The target is ribonuclease P protein component 1: MSITPENLVRHELIGLRVEIKKSTNSSQVGLKGVVIDESYKTLKIEVKFGEKTIPKENVIFIFTIPNGTKVQVNGKVLLGRPEDRVKKKLARW

The starting binder is a nanobody: QVQLQESGGGLVQAGGSLRLSCTTSGFKFSDAIVSWFRQAPGEEREFVGAISVGGSFTDYADSVKGRFTISRDNAKNTFYLQMNSLKTEDTAVYYCAAMRGDIIVINDPNFADYWGQGTQVTVSS

The two are predicted to dock like this:
Amino acid sequence: MSITPENLVRHELIGLRVEIKKSTNSSQVGLKGVVIDESYKTLKIEVKFGEKTIPKENVIFIFTIPNGTKVQVNGKVLLGRPEDRVKKKLARW
Amino acid sequence: QVQLQESGGGLVQAGGSLRLSCTTSGFKFSDAIVSWFRQAPGEEREFVGAISVGGSFTDYADSVKGRFTISRDNAKNTFYLQMNSLKTEDTAVYYCAAMRGDIIVINDPNFADYWGQGTQVTVSS
């Protein structure tokens, strides 16, 4: 199944382009890269000068999906592994 | 109830400038996005640009980069689209749109939650 804005939260995130829009750790704001790994509470992204591990909670992400659509996601809805997120119920999606 | 109202459209000569306004009401969220879209006759709505309500994020379609700037005035609950170096192909009805929630699709008009009524911009040669 191709990734869409509707299934993004329930989809594996590895390979997506991402930007950090907002974070409680201000040093993370504006980081851009590609998601290379994911845990229950974190994303690992490949950035210009290495890798960064970013908490999901308290971060606002902007993902770019393959067709060029940009999706802002509050990271609290990304908590958990992809296989656990397939059951997640969202108010709007 | 959330409402958006565009203003500032009109007739302008190519190479000229125009500033559109989008006044918002009923809108109380820090993570929302306000986007501008445009639609020429016989065409689909096209993304122009977006700004976060907090102002820390902006994005622009390639066709308008360097010519258009989006800004906001917190005191007036108003977002602006400054259009410089206008071309005849910029002729369209311009719409502001707003999106909110934990998941926001920024540059696709099919996902916008709220729309204004539109304002006509006509660029003459």

The site spans target strands carrying Lys21, Ile62 and Gly68 to Asn74, helical residues including Pro5, Glu6 and Val9, and a loop bearing Arg92 and Trp93. The nanobody's third binding loop, CDR3, pairs its backbone with target Lys70, Gln72 and Asn74, while CDR1 and CDR2 meet nearby lysines. Numbering is sequential along each chain. All structures and outcomes are computed rather than measured, so every binding effect is a prediction.

Round 1 makes the CDR3 change Ile103→His in the starting design, the first incumbent. The isoleucine rests against target Val9, Leu90 and Trp93. The variant is predicted to bind far less strongly. Histidine hydrogen-bonds to target Trp93 and the Pro5 backbone, but this apparently fails to repay burying a polar ring among hydrophobic groups.

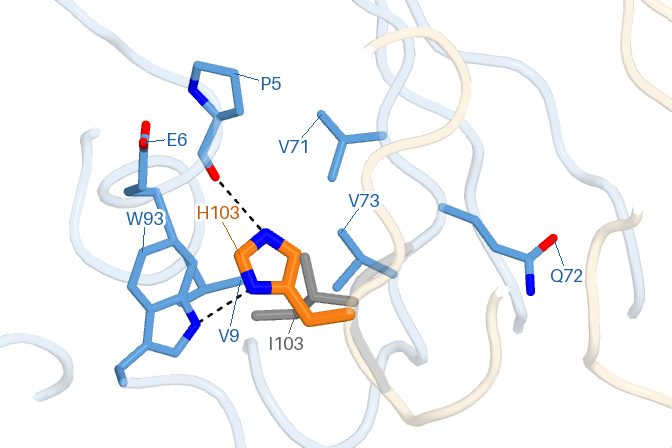
Ile103→His near target Pro5, Val9 and Trp93, with the old side chain gray, the new one orange and target residues blue. Throughout, dashed lines are the polar contacts of just the one model drawn; a bond that most other predictions lack is treated as absent in the text.

Round 2 tries Phe111→Tyr, where the CDR3 ring lies against target Pro5, Glu6 and Trp93. The variant's predicted affinity increases, and it becomes the incumbent. Tyrosine keeps that packing and adds a hydrogen bond to Glu6, the likely source of the gain.

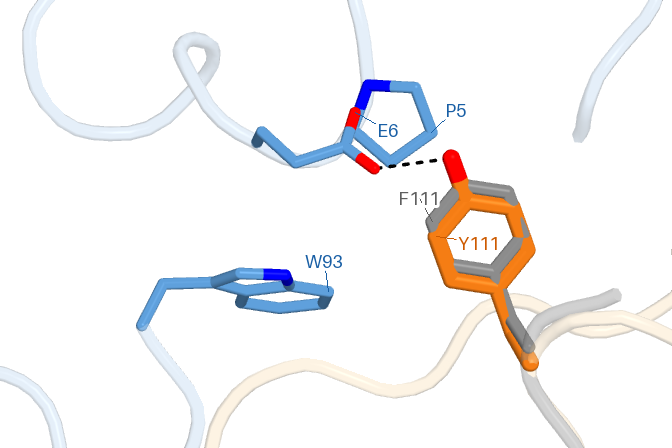
Phe111→Tyr beside target Pro5, Glu6 and Trp93.

Round 3 tests Ile106→Leu at a CDR3 residue that touches target Ile62 and Lys70 and pairs with the Lys70 backbone. The modelled complex forms less readily. Leucine keeps these contacts, but binder Ser52 loses target Lys21 and binder Ile103 loses target Leu90, suggesting that the different branching shifts the fit.

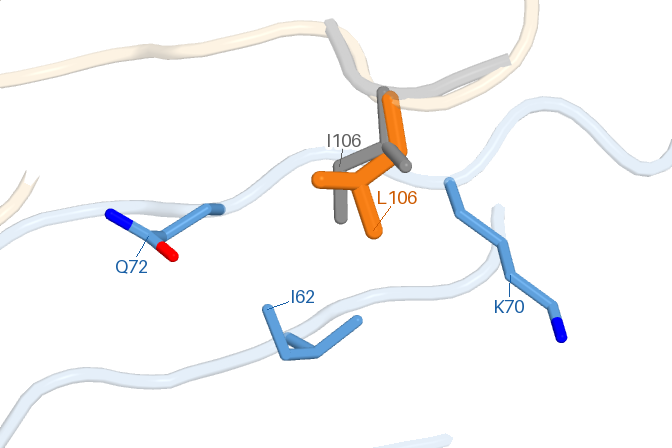
Ile106→Leu beside target Ile62, Lys70 and Gln72.

Round 4 combines Arg100→Tyr + Ile104→Thr in CDR3. The arginine has a backbone hydrogen bond with target Arg92, and the isoleucine both pairs with and leans on target Gln72. The variant is expected to bind much less strongly. Tyrosine finds no stable partner, and threonine keeps only the backbone pairing. Either loss could be responsible.

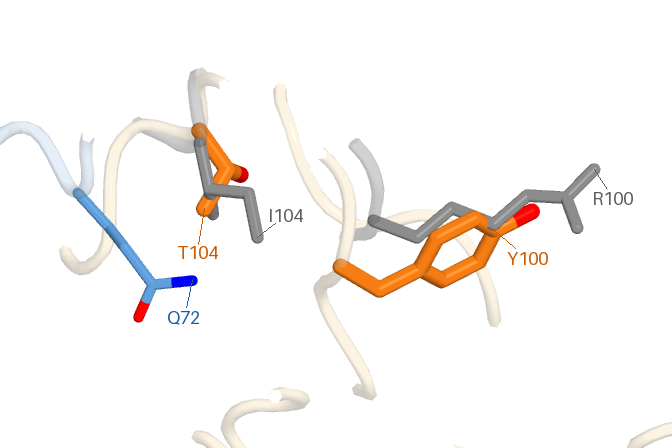
Arg100→Tyr + Ile104→Thr with target Gln72.

Round 5 makes Asp102→Gly + Ile104→Glu. The CDR3 aspartate pairs with the backbone of target Asn74, touches Val77 and forms a salt bridge with Lys76; the isoleucine covers target Gln72. Predicted affinity falls sharply. The variant cannot be placed reliably, so its contacts are unknown, though glycine necessarily removes the charge and may loosen the loop.

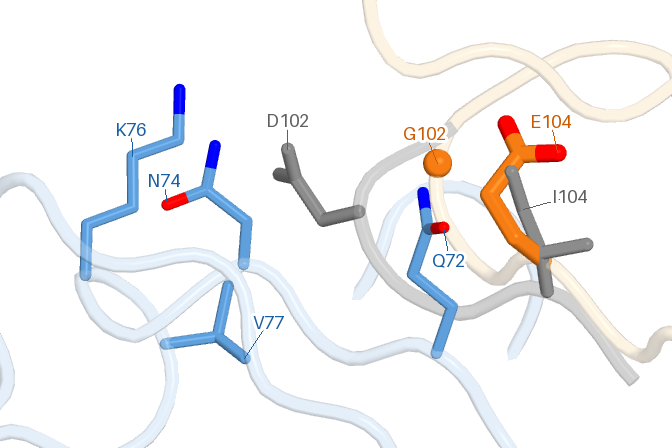
Asp102→Gly + Ile104→Glu laid onto the incumbent's pose, with target Gln72, Asn74, Lys76 and Val77.

Round 6 pairs Ile106→Leu + Asn107→Gln in CDR3. The isoleucine meets target Ile62 and Lys70, while the asparagine touches target Thr69 and hydrogen-bonds to the backbone at Gly68 and Lys70. The complex is expected to form far less readily. Glutamine merely grazes Thr69, leucine keeps only its backbone bond, and binder Tyr111 loses its packing. The longer amide may overshoot its partners.

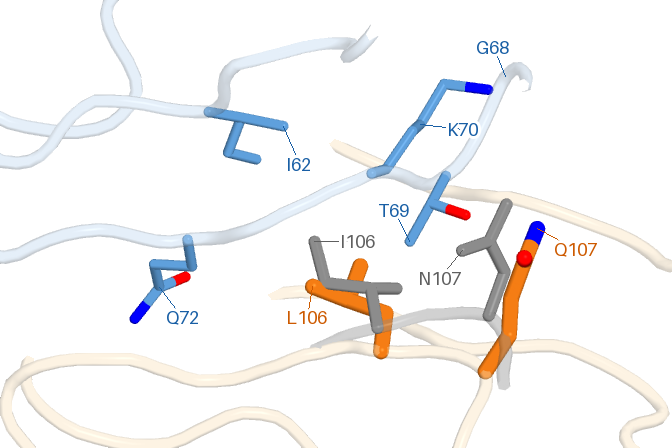
Ile106→Leu + Asn107→Gln near target Ile62, Gly68, Thr69 and Lys70.

Round 7 tries Ser52→Thr + Asn107→Gln, altering a CDR2 contact with target Lys21 and the bonds to target Gly68 and Lys70. The variant is predicted to bind far less strongly. Threonine still touches Lys21, but glutamine again loses the hydrogen bonds, and binder Tyr111 parts from target Pro5 and Glu6. Glutamine is the common suspect, although it is never tested alone.

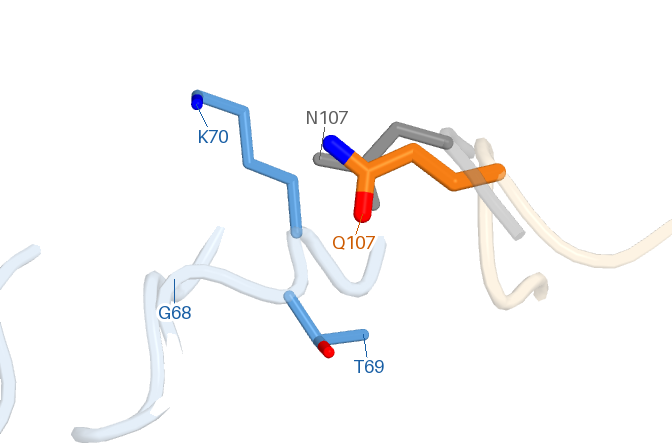
Asn107→Gln beside target Gly68, Thr69 and Lys70.

Round 8 makes Tyr111→Arg, replacing the ring that sits on target Pro5, Glu6 and Trp93. Computed affinity drops steeply. Arginine forms a salt bridge with Glu6 but loses the packing, which suggests that the aromatic surface matters more here than complementary charge.

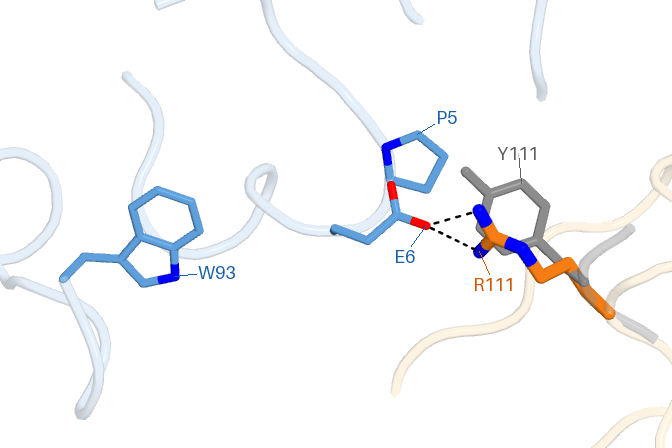
Tyr111→Arg beside target Pro5, Glu6 and Trp93.

Round 9 tests Ile103→Val, shortening the side chain that meets target Val9, Leu90 and Trp93. The modelled complex forms about as readily, and the incumbent stays. Valine retains only Trp93, while binder Asp31 gains a salt bridge with target Lys22. A smaller branched hydrophobe seems sufficient.

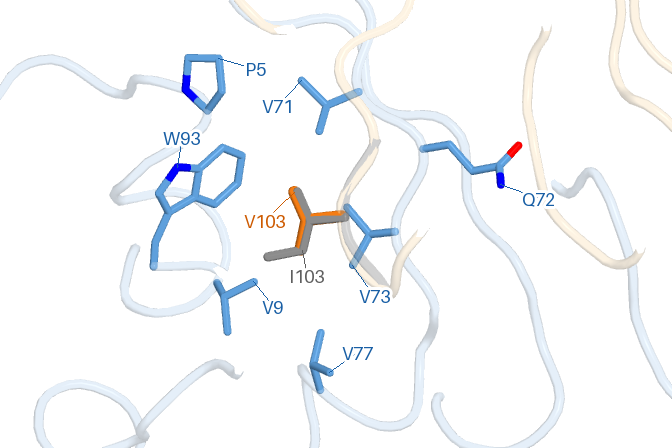
Ile103→Val near target Val9, Val73 and Trp93.

Round 10 tries Ile103→Ala against the same target Val9, Leu90 and Trp93. The variant is expected to bind much less strongly. Alanine touches only Leu90, and binder Ile104 no longer rests on target Gln72. A lone methyl group is presumably too small to fill the space.

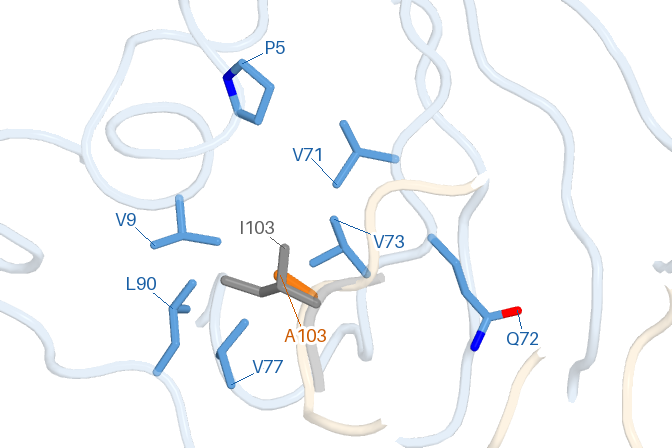
Ile103→Ala near target Val9, Val73 and Leu90.

Round 11 combines Asp102→Gly + Tyr111→Phe, at residues that bond to target Lys76 and Glu6, respectively. Predicted affinity decreases greatly, and no dependable binding geometry emerges. Phenylalanine undoes the gain of round 2, but both variants with glycine at 102 lack a clear pose, hinting that the aspartate anchors the loop.

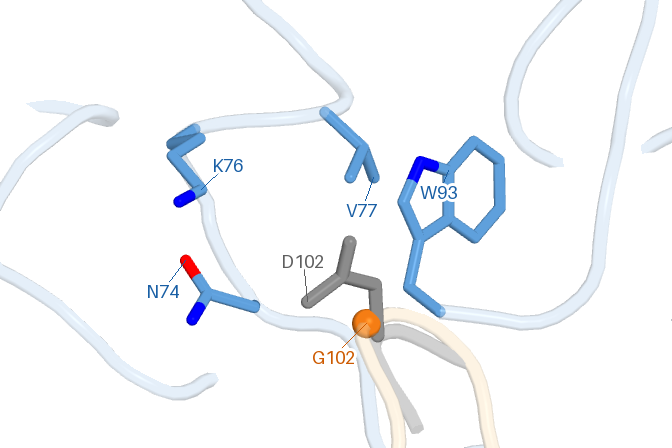
Asp102→Gly near target Asn74, Lys76 and Val77.

Round 12 makes Ser52→Asp + Phe57→Tyr in CDR2, where the serine touches target Lys21 and the phenylalanine target Ile62. The complex is predicted to form more readily, and both changes enter the incumbent. Aspartate forms a salt bridge with Lys21, and tyrosine lies against both Lys21 and Ile62. Closer engagement of the lysine plausibly helps, though the two contributions cannot be separated.

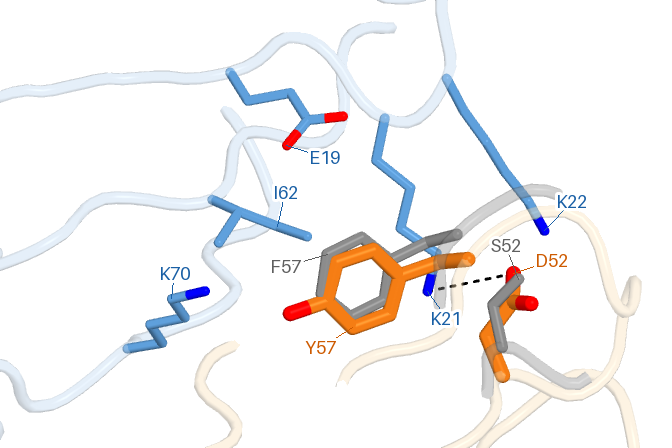
Ser52→Asp + Phe57→Tyr near target Glu19, Lys21 and Ile62.

Round 13 tests Phe29→Ser + Arg100→Glu. The CDR1 phenylalanine has no lasting target contact, and the arginine has its backbone bond with target Arg92. The variant is predicted to bind more strongly and becomes the incumbent. Serine also lacks a partner, glutamate only brushes Arg92, and binder Asp31 gains a backbone hydrogen bond with target Lys21. These contacts explain little, but removing a positive charge near Arg92 may ease repulsion.

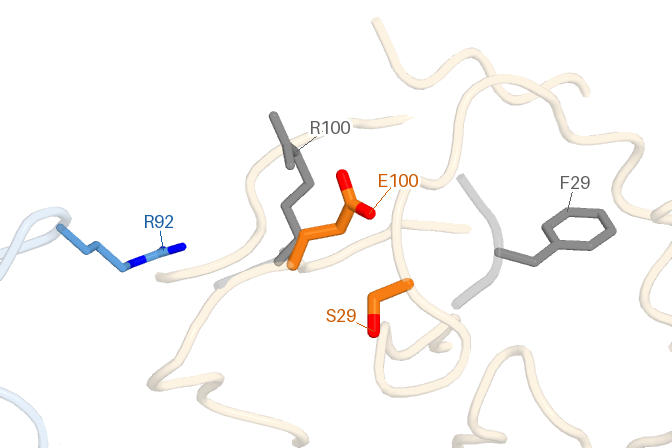
Phe29→Ser + Arg100→Glu with target Arg92.

Round 14 tries Tyr57→Trp + Glu100→Gln. The tyrosine covers target Lys21 and Ile62, and the glutamate skims target Arg92. Predicted affinity is roughly maintained, so the incumbent stands. Tryptophan keeps the packing and adds a hydrogen bond to target Glu19, while glutamine stays marginal. Unless the effects cancel, position 100 does not need a negative charge.

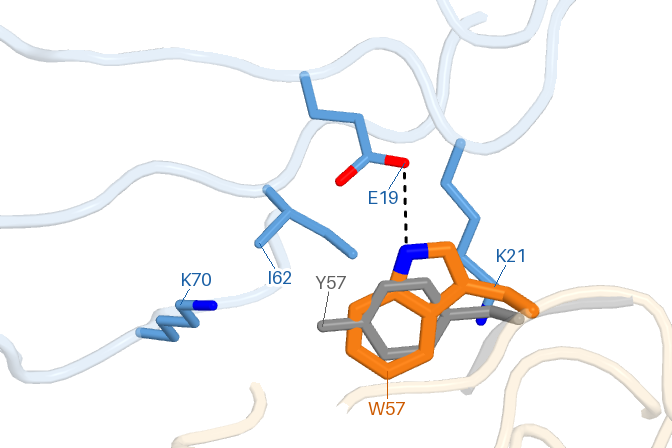
Tyr57→Trp near target Glu19, Lys21 and Ile62.

Round 15 pairs Ile103→Met + Ile106→Ser. In the incumbent, the first isoleucine touches target Val9 and Trp93, the second target Ile62, Lys70 and Gln72. The modelled complex forms far less readily. Methionine reaches further, to target Leu8, Val73 and Leu90, but serine loses both packing and backbone pairing. The loss at 106 may dominate, or methionine may itself fit poorly.

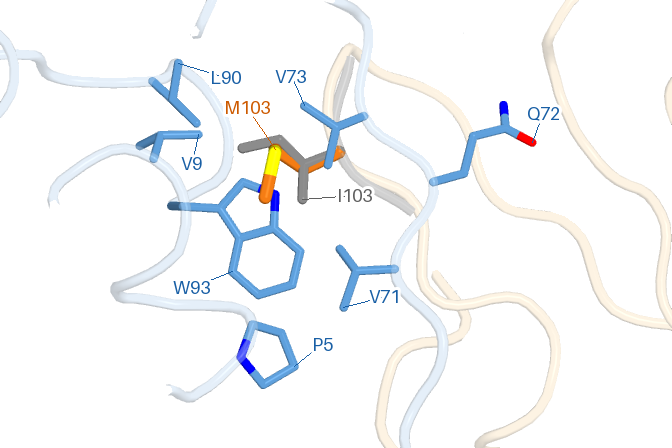
Ile103→Met near target Val9, Val73, Leu90 and Trp93.

Round 16 makes Thr58→Ile + Met99→Ser, at CDR2 and CDR3 positions without persistent target contacts. The variant is expected to bind about as strongly and is not kept. Neither new residue engages the target, which likely explains the indifference.

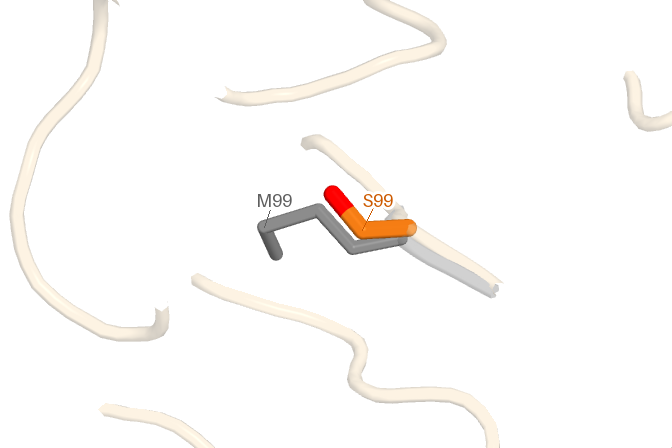
Met99→Ser, with no target residue close enough to draw.

Round 17 tests Ile33→Asp + Asn107→Leu. The CDR1 isoleucine rests on target Gln72, and the asparagine bonds to the target backbone at Gly68 and Lys70. Computed affinity decreases greatly, and the variant's placement is uncertain. Leucine's side chain cannot form those hydrogen bonds, and aspartate puts charge at a packing contact; either could be costly.

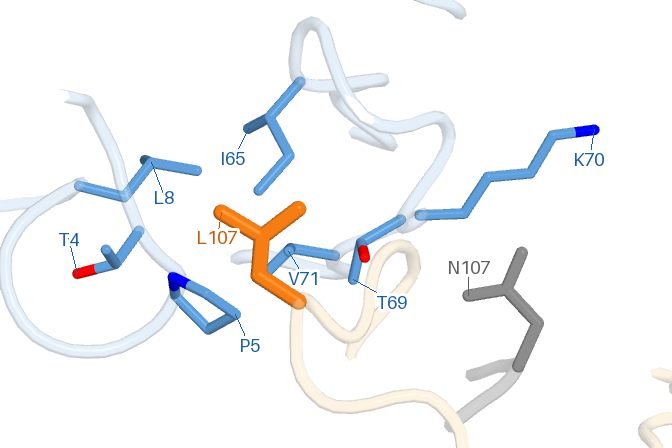
Asn107→Leu laid onto the incumbent's pose, near target Thr69, Lys70 and Val71.

Round 18 combines Asp31→Ser + Val105→Leu. The CDR1 aspartate forms a salt bridge with target Lys22 and also contacts Lys21, Ile60 and Gln72; the CDR3 valine touches target Pro5. The complex is expected to form much less readily. Serine keeps only a backbone bond with Gln72. Leucine adds target Thr69, Val71 and Trp93, but binder Tyr111 loses Pro5. Lost charge pairing, crowding or both may be responsible.

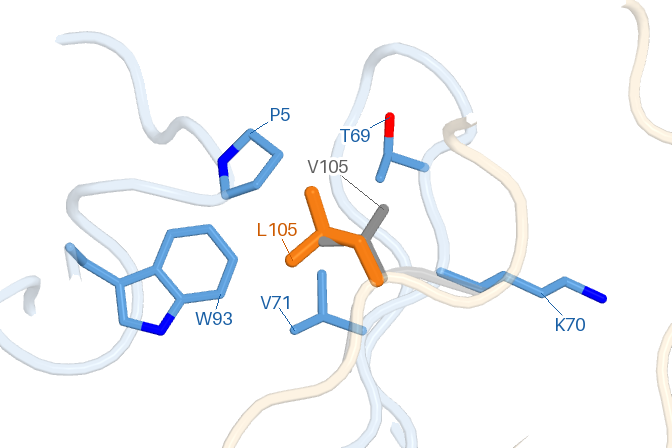
Val105→Leu near target Pro5, Thr69, Val71 and Trp93.

The best design carries Phe29→Ser + Ser52→Asp + Phe57→Tyr + Arg100→Glu + Phe111→Tyr. Its interface is modelled confidently, and it is predicted to bind far more strongly than the start: QVQLQESGGGLVQAGGSLRLSCTTSGFKSSDAIVSWFRQAPGEEREFVGAIDVGGSYTDYADSVKGRFTISRDNAKNTFYLQMNSLKTEDTAVYYCAAMEGDIIVINDPNYADYWGQGTQVTVSS

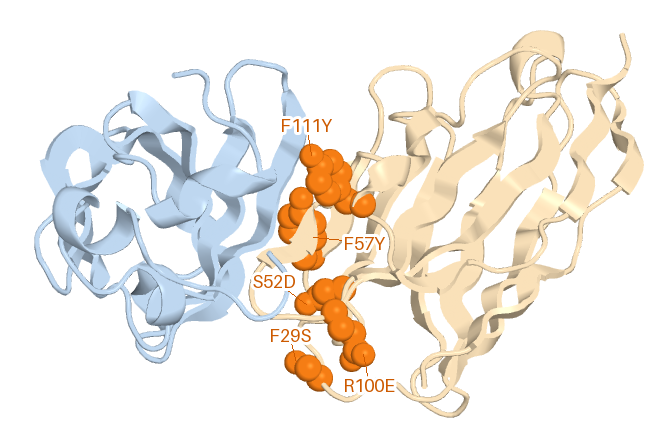
The final complex, with the target pale blue, the binder pale orange and side chains that differ from the start as orange spheres.

Against this target, the predictions favor a CDR3 that pairs its backbone with the target strand through binder Asp102, Ile104 and Ile106, with Asn107 supplying a short hydrogen-bonding amide. Binder position 103 suits isoleucine or valine against target Trp93, and position 111 suits tyrosine, which both packs and bonds to target Glu6. Around this core, the favored design sets aspartates at 31, 52, 59, 102 and 113 against the target's lysines and Arg92, with an aromatic ring at 57 and glutamate, or perhaps glutamine, at 100.

The predictions disfavor histidine or alanine at binder position 103, leucine at 106 and arginine at 111. Paired changes also caution against glycine at 102, polar residues at 104 or 106, extra bulk at 105 and replacing Asn107. An added contact is no assurance of better predicted binding when existing packing or backbone bonds are lost with it.